Designing an antibody against a Ruminococcus helix-turn-helix regulator

The target, a helix-turn-helix transcriptional regulator from Ruminococcus or one domain of it, has this sequence: MDEITKRQVTIMKKRRKEMGFTQGDIAEEAGITLQQYQNFEYGRRKIANCSTILALRICAALELDPYELVFENGRDFIKRIRDGLK

The starting binder is an antibody Fv with these variable domains: VH: QVQLQESGPGLVKPSETLSLTCTVSGGSTGRYLWSWIRQPPGKGLEWIGYINSLGYTNYNPSLKSRVTISVDTAKNQFSLNLNSVTAADTAVYYCARLILGGSKKPSDSDYKDVWGQGTPVTVSS VL: DIVMTQSPLSLPVTPGEPASMSCRSSQSSDDDDGIYVLDWYLQKPGQSPQLLIYLAKIRASGVSDRFSGSGSGTNFTLKISRVEAEDVGVYYCMQRYQGQWTFGPGTKVDIK

This is the structural model for those sequences.
């Protein structure tokens, strides 16, 4: 499992548990099946590889910043562009 | 404080469409399932379906072919249409704002199910 | 299809004494965390249902600590430590599974 996928699994599971939701609750809110959601939380599918709309729906349901799931360094990528890559 | 109130005709003819509206007052922020539940006379509760915060619907499979749930955010309303009714559809119909699981939000009103008082609907000639 | 059963269907009680009722589902609703999406509702005479317990064991806001929920898998229990007259009504369990919501038939609680 690569670093982006490890980050995705860790962040999604931690955030869901902090909110007190089941995997099924998140799936219902995002408008997808339980199995579709589990594919992301188990690292079988990347948020970075799904449609933008689906990614945003899942992140909205988890109250997560999509940059934290798509980029290895989260929003640091934006900072590097603005300030120049070091 | 949030209140839900069902409205619509109390009598519907067989084969026609039952249309009910639920008006939400008192403001409602949070993550909810905007739901319809019914209770035939002397019987238990039956879930009809819901529409969620993102506009997705789920319906009871036994009713799915006849049910539509929709939202009108400008009017703070959500609605039930049940097509082709029969006497078996006679019931008290409840609208409800239902919560999903637990939460860490501090407001008690945001973590409370809110039910309408129910509206009786009779299907009869 | 999920089948929910409740036992007993009728539960006569004496105020001040404990009461217990059960709910069984034909399908477990857990995810990999062992969380069960099983809720308990009370419908008092002439009133709308009200949530008592969610996720099998968490009391809803404002619900007396006389109520407790327990169970796992397909078997769940609601207990009242000391019954009061205001507890009269029908108690429904409800399971959420893959977007489907199924109510049990109810346990009617009445004073003896």
């Amino acid at each position: 499992m690569d670093e982006i996928t490890k980050r995705q699994v860790t962040i999604m599971k931690k955030r869901r548990k902090e909110m007190g939701f089941t995997q099924g609750d998140i799936a219902e809110e995002a408008g997808i099946t339980l199995q579709q959601y589990q594919n992301f939380e188990y690292g079988r599918r990347k948020i970075a590889n799904c449609s933008t709309i689906l990614a945003l729906r899942i992140c909205a349901a988890l109250e997560l910043d999509p940059y934290e799931l798509v980029f290895e360094n989260g929003r640091d990528f934006i900072k590097r562009i603005r300030d120049g890559l070091k | 404080q949030v209140q839900l109130q069902e409205s619509g005709p109390g009598l519907v003819k067989p084969s026609e469409t039952l249309s009910l509206t639920c008006t939400v007052s008192g403001g409602s922020t949070g993550r909810y399932l905007w739901s319809w539940i019914r209770q035939p006379p002397g019987k238990g509760l039956e879930w009809i379906g819901y529409i969620n915060s993102l506009g997705y619907t789920n319906y009871n499979p036994s009713l799915k072919s006849r049910v539509t749930i929709s939202v009108d955010t400008a009017k703070n309303q959500f609605s039930l249409n049940l097509n082709s009714v029969t006497a078996a559809d006679t019931a008290v119909y409840y609208c409800a704002r239902l919560i999903l699981g637990g939460s860490k939000k501090p407001s008690d009103s945001d973590y409370k199910d809110v039910w309408g008082q129910g509206t009786p609907v009779t299907v009869s000639s | 299809d999920i089948v929910m059963t409740q036992s007993p269907l009728s539960l006569p009680v004496t105020p001040g004494e404990p009461a217990s009722m059960s709910c069984r589902s034909s399908q477990s609703s857990d995810d990999d965390d062992g969380i069960y999406v099983l809720d308990w509702y009370l419908q008092k005479p002439g009133q709308s249902p009200q949530l008592l317990i969610y996720l099998a064991k968490i009391r809803a806001s404002g619900v007396s600590d006389r109520f407790s929920g327990s169970g796992s898998g397909t078997n769940f229990t609601l207990k009242i430590s000391r019954v009061e007259a205001e507890d009269v009504g029908v108690y429904y369990c409800m399971q959420r599974y893959q977007g489907q919501w199924t109510f049990g038939p109810g346990t009617k609680v009445d004073i003896k």

The site is a patch of helices and loops. It includes the target's acidic Asp25, Glu28, Glu29 and Glu63, polar Thr22 and Gln23, hydrophobic Phe21 and Leu34, and basic Arg16 and Arg57. Every structure and binding outcome described here is computed rather than measured.

At the start, heavy-chain Arg31 forms salt bridges with target Glu29 and Glu63, while light-chain Arg96 pairs with target Asp25. Light-chain Asp31, Asp32 and Asp33 face the target's Lys13, Arg16 and Lys17. Numbering runs sequentially along each chain and follows no antibody scheme. Each mutant is made from, and compared with, the best design so far, called the template.

Does a mutant with heavy-chain Asn52 to Gly, heavy-chain Lys105 to Arg and light-chain Ile35 to Val bind more tightly than the template?

Prediction: no, less tightly. In the template, heavy-chain Asn52 hydrogen-bonds to the backbone of target Glu28 and Glu29, light-chain Ile35 rests against target Thr22, and heavy-chain Lys105 has no lasting contact. Glycine has no side chain and valine has a shorter reach, so either could be costly, but the mutant cannot be placed reliably on the target.

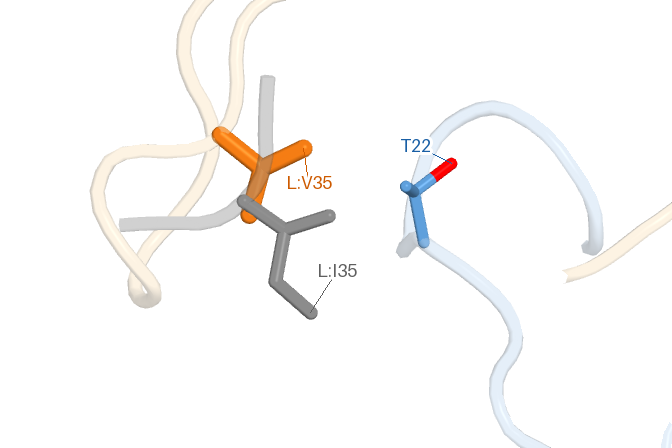
Light-chain Ile35 to Val beside target Thr22, with the old side chain in gray, the new one in orange and the target in blue. The close-ups each come from a single predicted structure, whose polar contacts are dashed; some don't hold up in repeat predictions, and the text doesn't count them.

How would you describe the impact of heavy-chain Arg31 to Val and light-chain Asp33 to Glu on binding?

Prediction: negative, most likely. Besides its salt bridges, heavy-chain Arg31 lies against target Phe21 and hydrogen-bonds to the backbone of target Ala61. Valine offers neither charge nor a side-chain donor, whereas the light-chain mutation keeps the charge that pairs with target Arg16 and Lys17. Valine is thus the likelier cause, though no dependable pose emerges to support this.

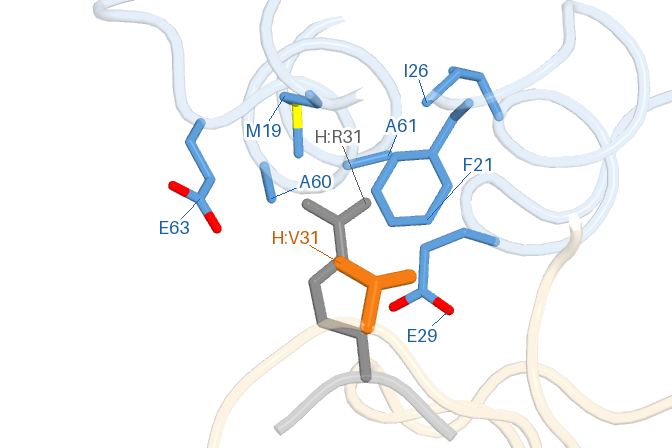
Heavy-chain Arg31 to Val among target Phe21, Glu29, Ala61 and Glu63.

Does light-chain Gln98 to Asn reduce affinity for the target?

Prediction: no, affinity seems to increase. The glutamine only grazes target Leu34, while the asparagine packs against it and hydrogen-bonds to its backbone. Being one carbon shorter probably positions the amide better. Nearby, light-chain Tyr97 gains packing against target Leu34, and light-chain Trp101 gains a hydrogen bond to target Glu28. This mutant becomes the template.

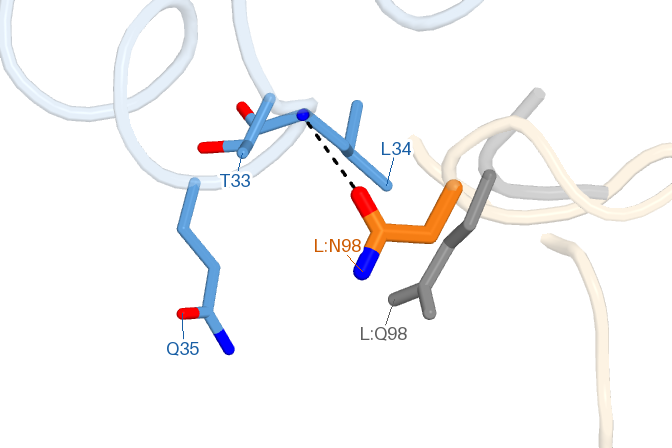
Light-chain Gln98 to Asn beside target Thr33, Leu34 and Gln35.

Are light-chain Asp32 to Asn and Asn98 to Thr together expected to increase affinity?

Prediction: no; a large decrease is expected. The first mutation removes the charge that pairs with target Lys13 and Arg16, and the second removes the amide that engages target Leu34. Either loss could matter, and the modelled complex is too uncertain to show what replaces them.

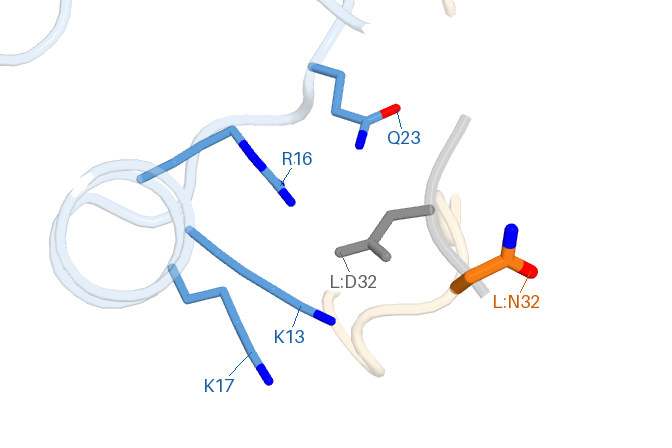
Light-chain Asp32 to Asn near target Lys13, Arg16, Lys17 and Gln23.

Does a mutant with heavy-chain Arg31 to Lys and Gly101 to Thr bind more tightly than the template?

Prediction: no, about as tightly. The lysine keeps the salt bridge to target Glu63 and the backbone bond to target Ala61, but loses the salt bridge to target Glu29. The threonine adds hydrogen bonding to target Asp25, which the glycine only brushes. Gains and losses may cancel, and the template stays.

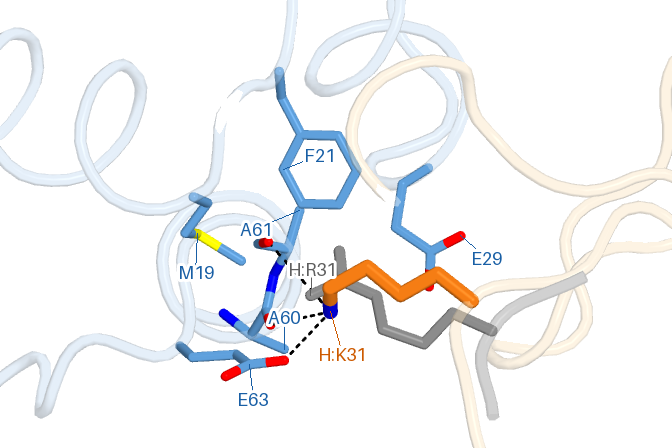
Heavy-chain Arg31 to Lys among target Phe21, Glu29, Ala61 and Glu63.

What impact do light-chain Asp31 to Leu and Tyr97 to Glu have on binding?

Prediction: negative, most likely. The leucine gives up the aspartate's packing and hydrogen bonding at target Gln23, bonding instead to target Gln38 through its own backbone. The glutamate loses the tyrosine's contact with target Leu34. Both appear mismatched, with a greasy group at a polar spot and a charge by a hydrophobic one.

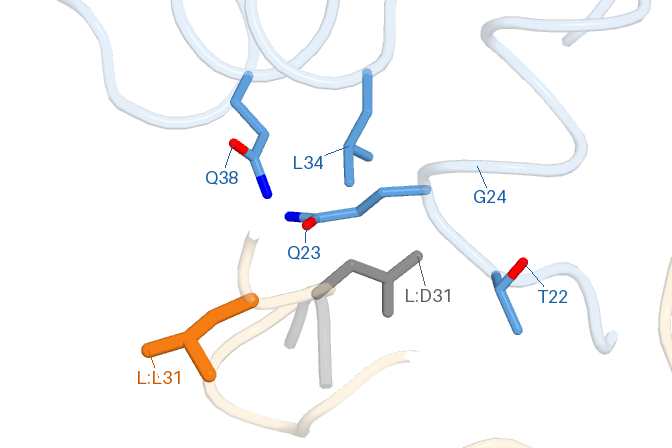
Light-chain Asp31 to Leu near target Thr22, Gln23, Gly24 and Gln38.

Do heavy-chain Ser107 to Gly, light-chain Asp31 to Glu and light-chain Trp101 to His reduce affinity?

Prediction: no, affinity seems to increase. The longer glutamate keeps the contacts with target Gln23 and adds hydrogen bonds to target Thr22 and the backbone of target Gly24. The histidine loses the tryptophan's bond to target Glu28, and heavy-chain position 107 has no stable contact before or after. The glutamate's reach is a plausible explanation, but it is not tested alone. All three mutations enter the template.

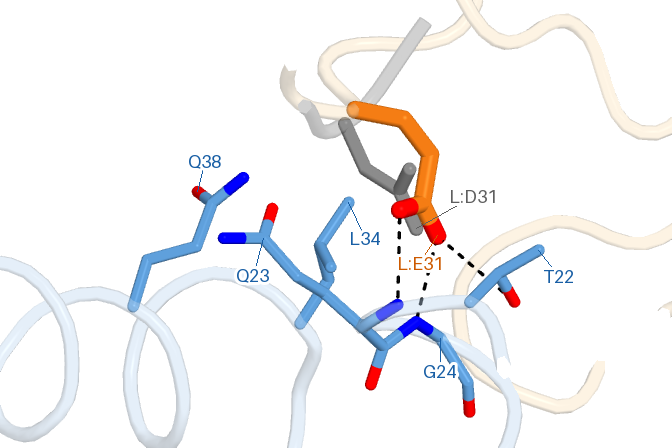
Light-chain Asp31 to Glu near target Thr22, Gln23, Gly24 and Gln38.

Are heavy-chain Asn52 to Thr and Gly102 to Ala expected to increase affinity?

Prediction: no; a large decrease is expected. The threonine touches target Glu29 but lacks the asparagine's hydrogen bonds to the backbone of target Glu28 and Glu29. With alanine, the backbone bond from heavy-chain position 102 moves from target Asp25 to target Gly20. Both mutations may loosen the hold on the acidic helix.

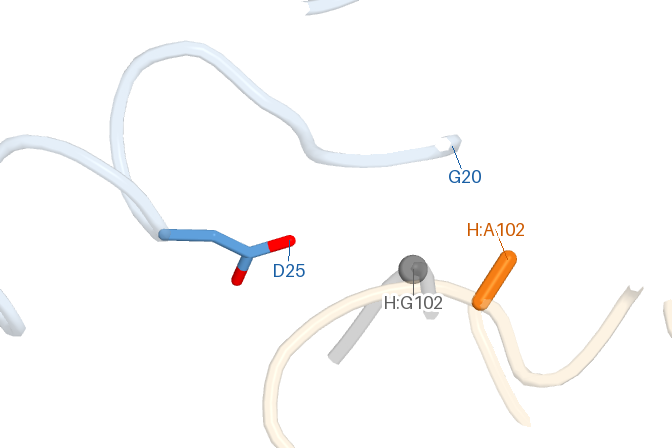
Heavy-chain Gly102 to Ala with target Gly20 and Asp25.

Does a mutant with heavy-chain Tyr50 to Asp and light-chain Glu31 to Arg bind more tightly than the template?

Prediction: no, far less tightly. The tyrosine hydrogen-bonds to target Glu28, which an aspartate would tend to repel. The glutamate bonds to the target's Thr22 to Gly24 stretch, probably as an acceptor, a role arginine's side chain cannot fill. These are inferences from the template, since the mutant has no trustworthy pose.

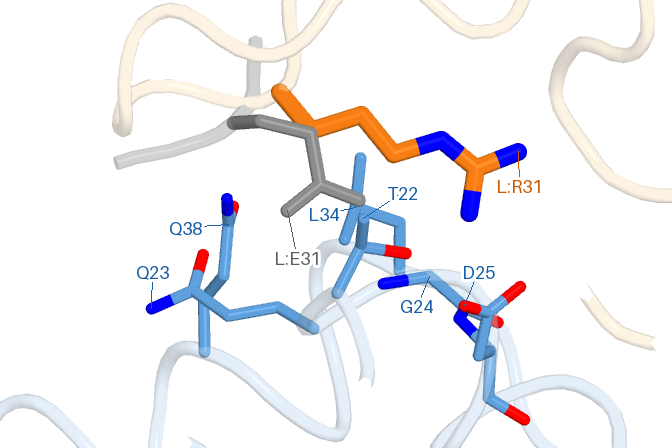
Light-chain Glu31 to Arg near target Thr22, Gln23, Gly24 and Asp25.

How would you describe the impact of heavy-chain Gly101 to Tyr on binding?

Prediction: negligible, most likely. The tyrosine keeps the backbone hydrogen bond to target Asp25 and adds packing there. Losses elsewhere may offset this, including the salt bridge from light-chain Arg96 to target Asp25 and the bond from light-chain Glu31 to target Thr22. The template keeps its glycine.

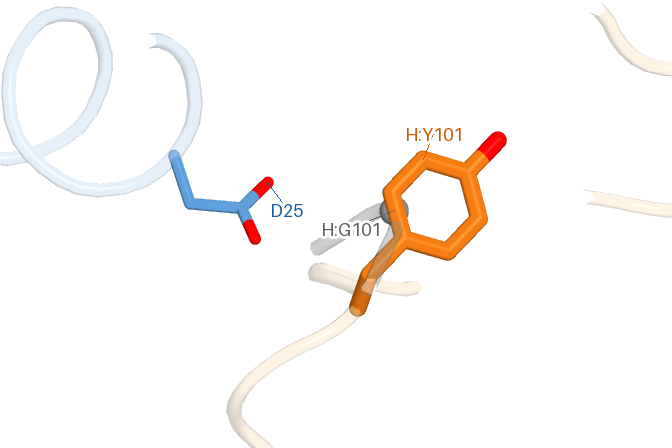
Heavy-chain Gly101 to Tyr beside target Asp25.

Do heavy-chain Leu100 to Tyr and light-chain Val37 to Thr reduce affinity?

Prediction: yes, affinity seems to decrease sharply. The leucine lies against target Phe21, Asp25 and Glu29. The tyrosine gains a hydrogen bond to that glutamate but loses the phenylalanine, and the threonine retains little of the valine's contact with target Thr22. Added polarity appears to be a poor trade for this packing.

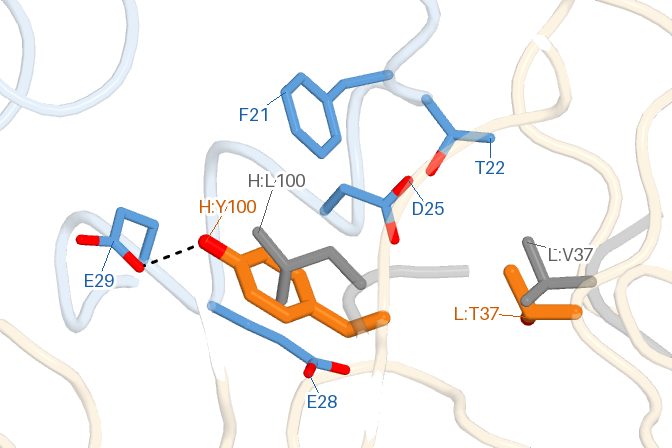
Heavy-chain Leu100 to Tyr and light-chain Val37 to Thr with target Phe21, Thr22, Asp25 and Glu29.

Are heavy-chain Tyr56 to Leu and light-chain Tyr36 to Ser expected to increase affinity?

Prediction: yes, an increase is expected. The leucine stays against target Gly31 and Arg57 but loses the tyrosine's hydrogen bond to that arginine and its contact with target Ala30. Light-chain position 36 makes no persistent contact either way, so the mutated residues' contacts do not explain the gain. The interface may settle differently: heavy-chain Leu54 now meets target Arg57, and light-chain Asp32 hydrogen-bonds to target Tyr42. Both mutations join the template.

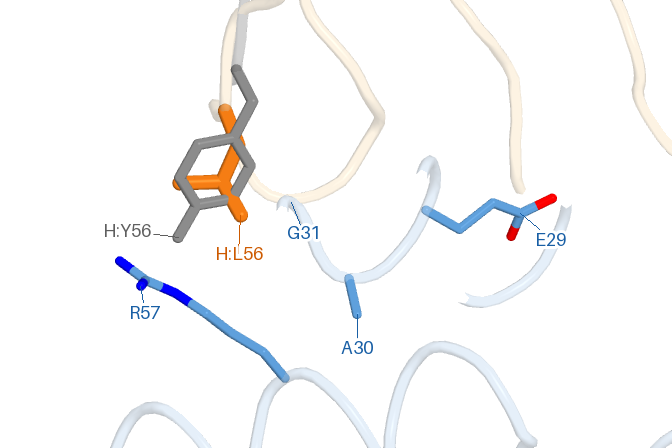
Heavy-chain Tyr56 to Leu near target Ala30, Gly31 and Arg57.

Does a mutant with heavy-chain Gly101 to Tyr, heavy-chain Ser103 to Glu and light-chain Asp32 to Gly bind more tightly than the template?

Prediction: no, far less tightly. The new glycine loses the aspartate's hydrogen bonds to target Gln38 and Tyr42. Where the serine skims target Met19, the glutamate presses on target Phe21, bringing negative charge toward an acidic surface. The tyrosine packs against target Thr22 and Asp25 and is tolerated alone in an earlier template, so the other two mutations are likelier causes.

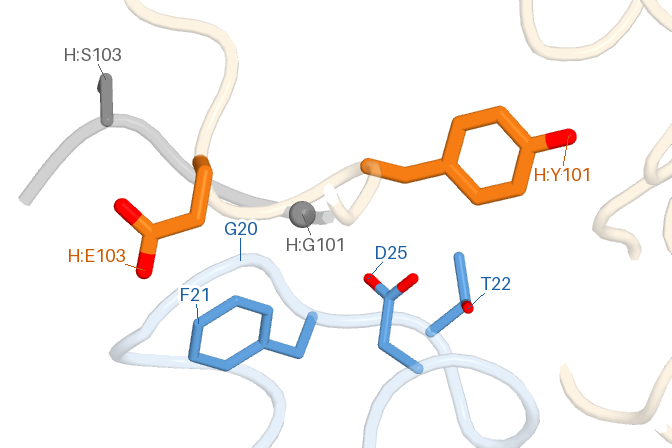
Heavy-chain Gly101 to Tyr and Ser103 to Glu with target Gly20, Phe21, Thr22 and Asp25.

What impact do light-chain Asp33 to Glu and Arg96 to Phe have on binding?

Prediction: negative, most likely. The aspartate now hardly reaches target Arg16, and the glutamate gains salt bridges to target Lys13 and Lys17. The phenylalanine, however, trades the salt bridge with target Asp25 for packing against target Glu28, and heavy-chain Asn52 loses its bonds to the target backbone. These losses probably outweigh the gains.

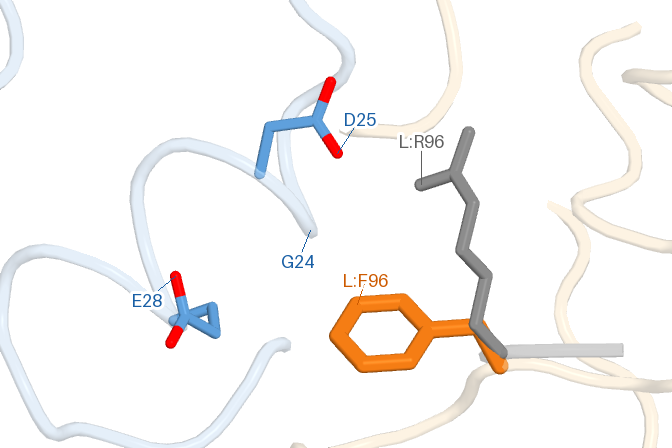
Light-chain Arg96 to Phe near target Gly24, Asp25 and Glu28.

Do heavy-chain Leu54 to His, light-chain Asp32 to Met and light-chain Arg96 to Tyr reduce affinity?

Prediction: yes, affinity seems to decrease greatly. In the template, the leucine leans on target Arg57, the aspartate bonds to target Gln38 and Tyr42, and the arginine pairs with target Asp25. Removing both charged side chains may be especially costly, but the mutant's placement is too uncertain to tell.

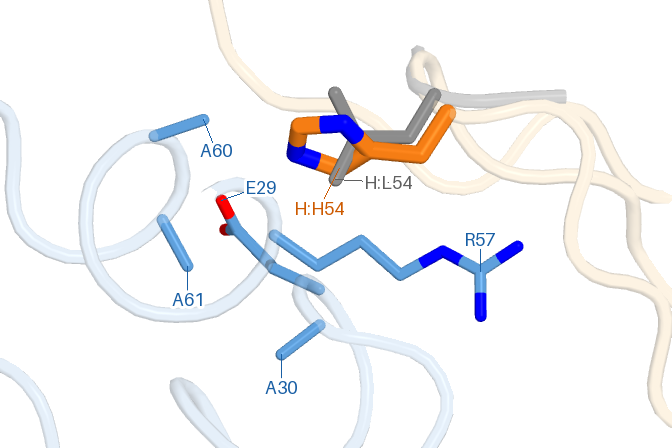
Heavy-chain Leu54 to His, laid onto the template's pose, near target Glu29, Ala30, Arg57 and Ala61.

The best design carries heavy-chain Tyr56 to Leu and Ser107 to Gly, with light-chain Asp31 to Glu, Tyr36 to Ser, Gln98 to Asn and Trp101 to His. It is predicted to bind far better than the start, and its interface is modelled with moderate confidence. Its sequence is: VH: QVQLQESGPGLVKPSETLSLTCTVSGGSTGRYLWSWIRQPPGKGLEWIGYINSLGLTNYNPSLKSRVTISVDTAKNQFSLNLNSVTAADTAVYYCARLILGGSKKPGDSDYKDVWGQGTPVTVSS VL: DIVMTQSPLSLPVTPGEPASMSCRSSQSSDEDDGISVLDWYLQKPGQSPQLLIYLAKIRASGVSDRFSGSGSGTNFTLKISRVEAEDVGVYYCMQRYNGQHTFGPGTKVDIK

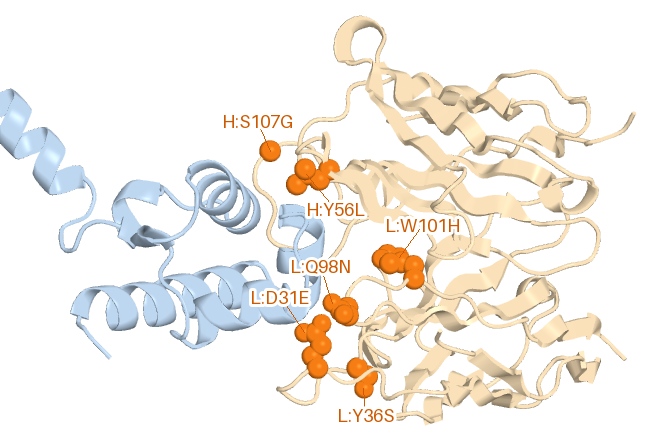
The final complex, with the target in pale blue, the binder in pale orange and the side chains that differ from the start as orange spheres.

For the target's acidic face, the predictions favor positive charge and hydrogen-bond donors: Arg or Lys at heavy-chain 31, Arg at light-chain 96, and heavy-chain Tyr50 and Asn52. They favor Glu at light-chain 31 for target Thr22 to Gly24, and Asp at light-chain 32 for target Gln38 and Tyr42. Target Leu34 suits light-chain Tyr97 and Asn98, the latter being the only improvement traced to a single mutation. Leucines supply packing, at heavy-chain 54 and 56 against target Arg57 and at heavy-chain 100 against the acidic helix, while heavy-chain 101 tolerates a larger side chain.

Although most of the evidence comes from combined mutations, the predictions argue against removing those charges, adding acids near the target's acidic face, or giving up hydrogen bonds to its backbone.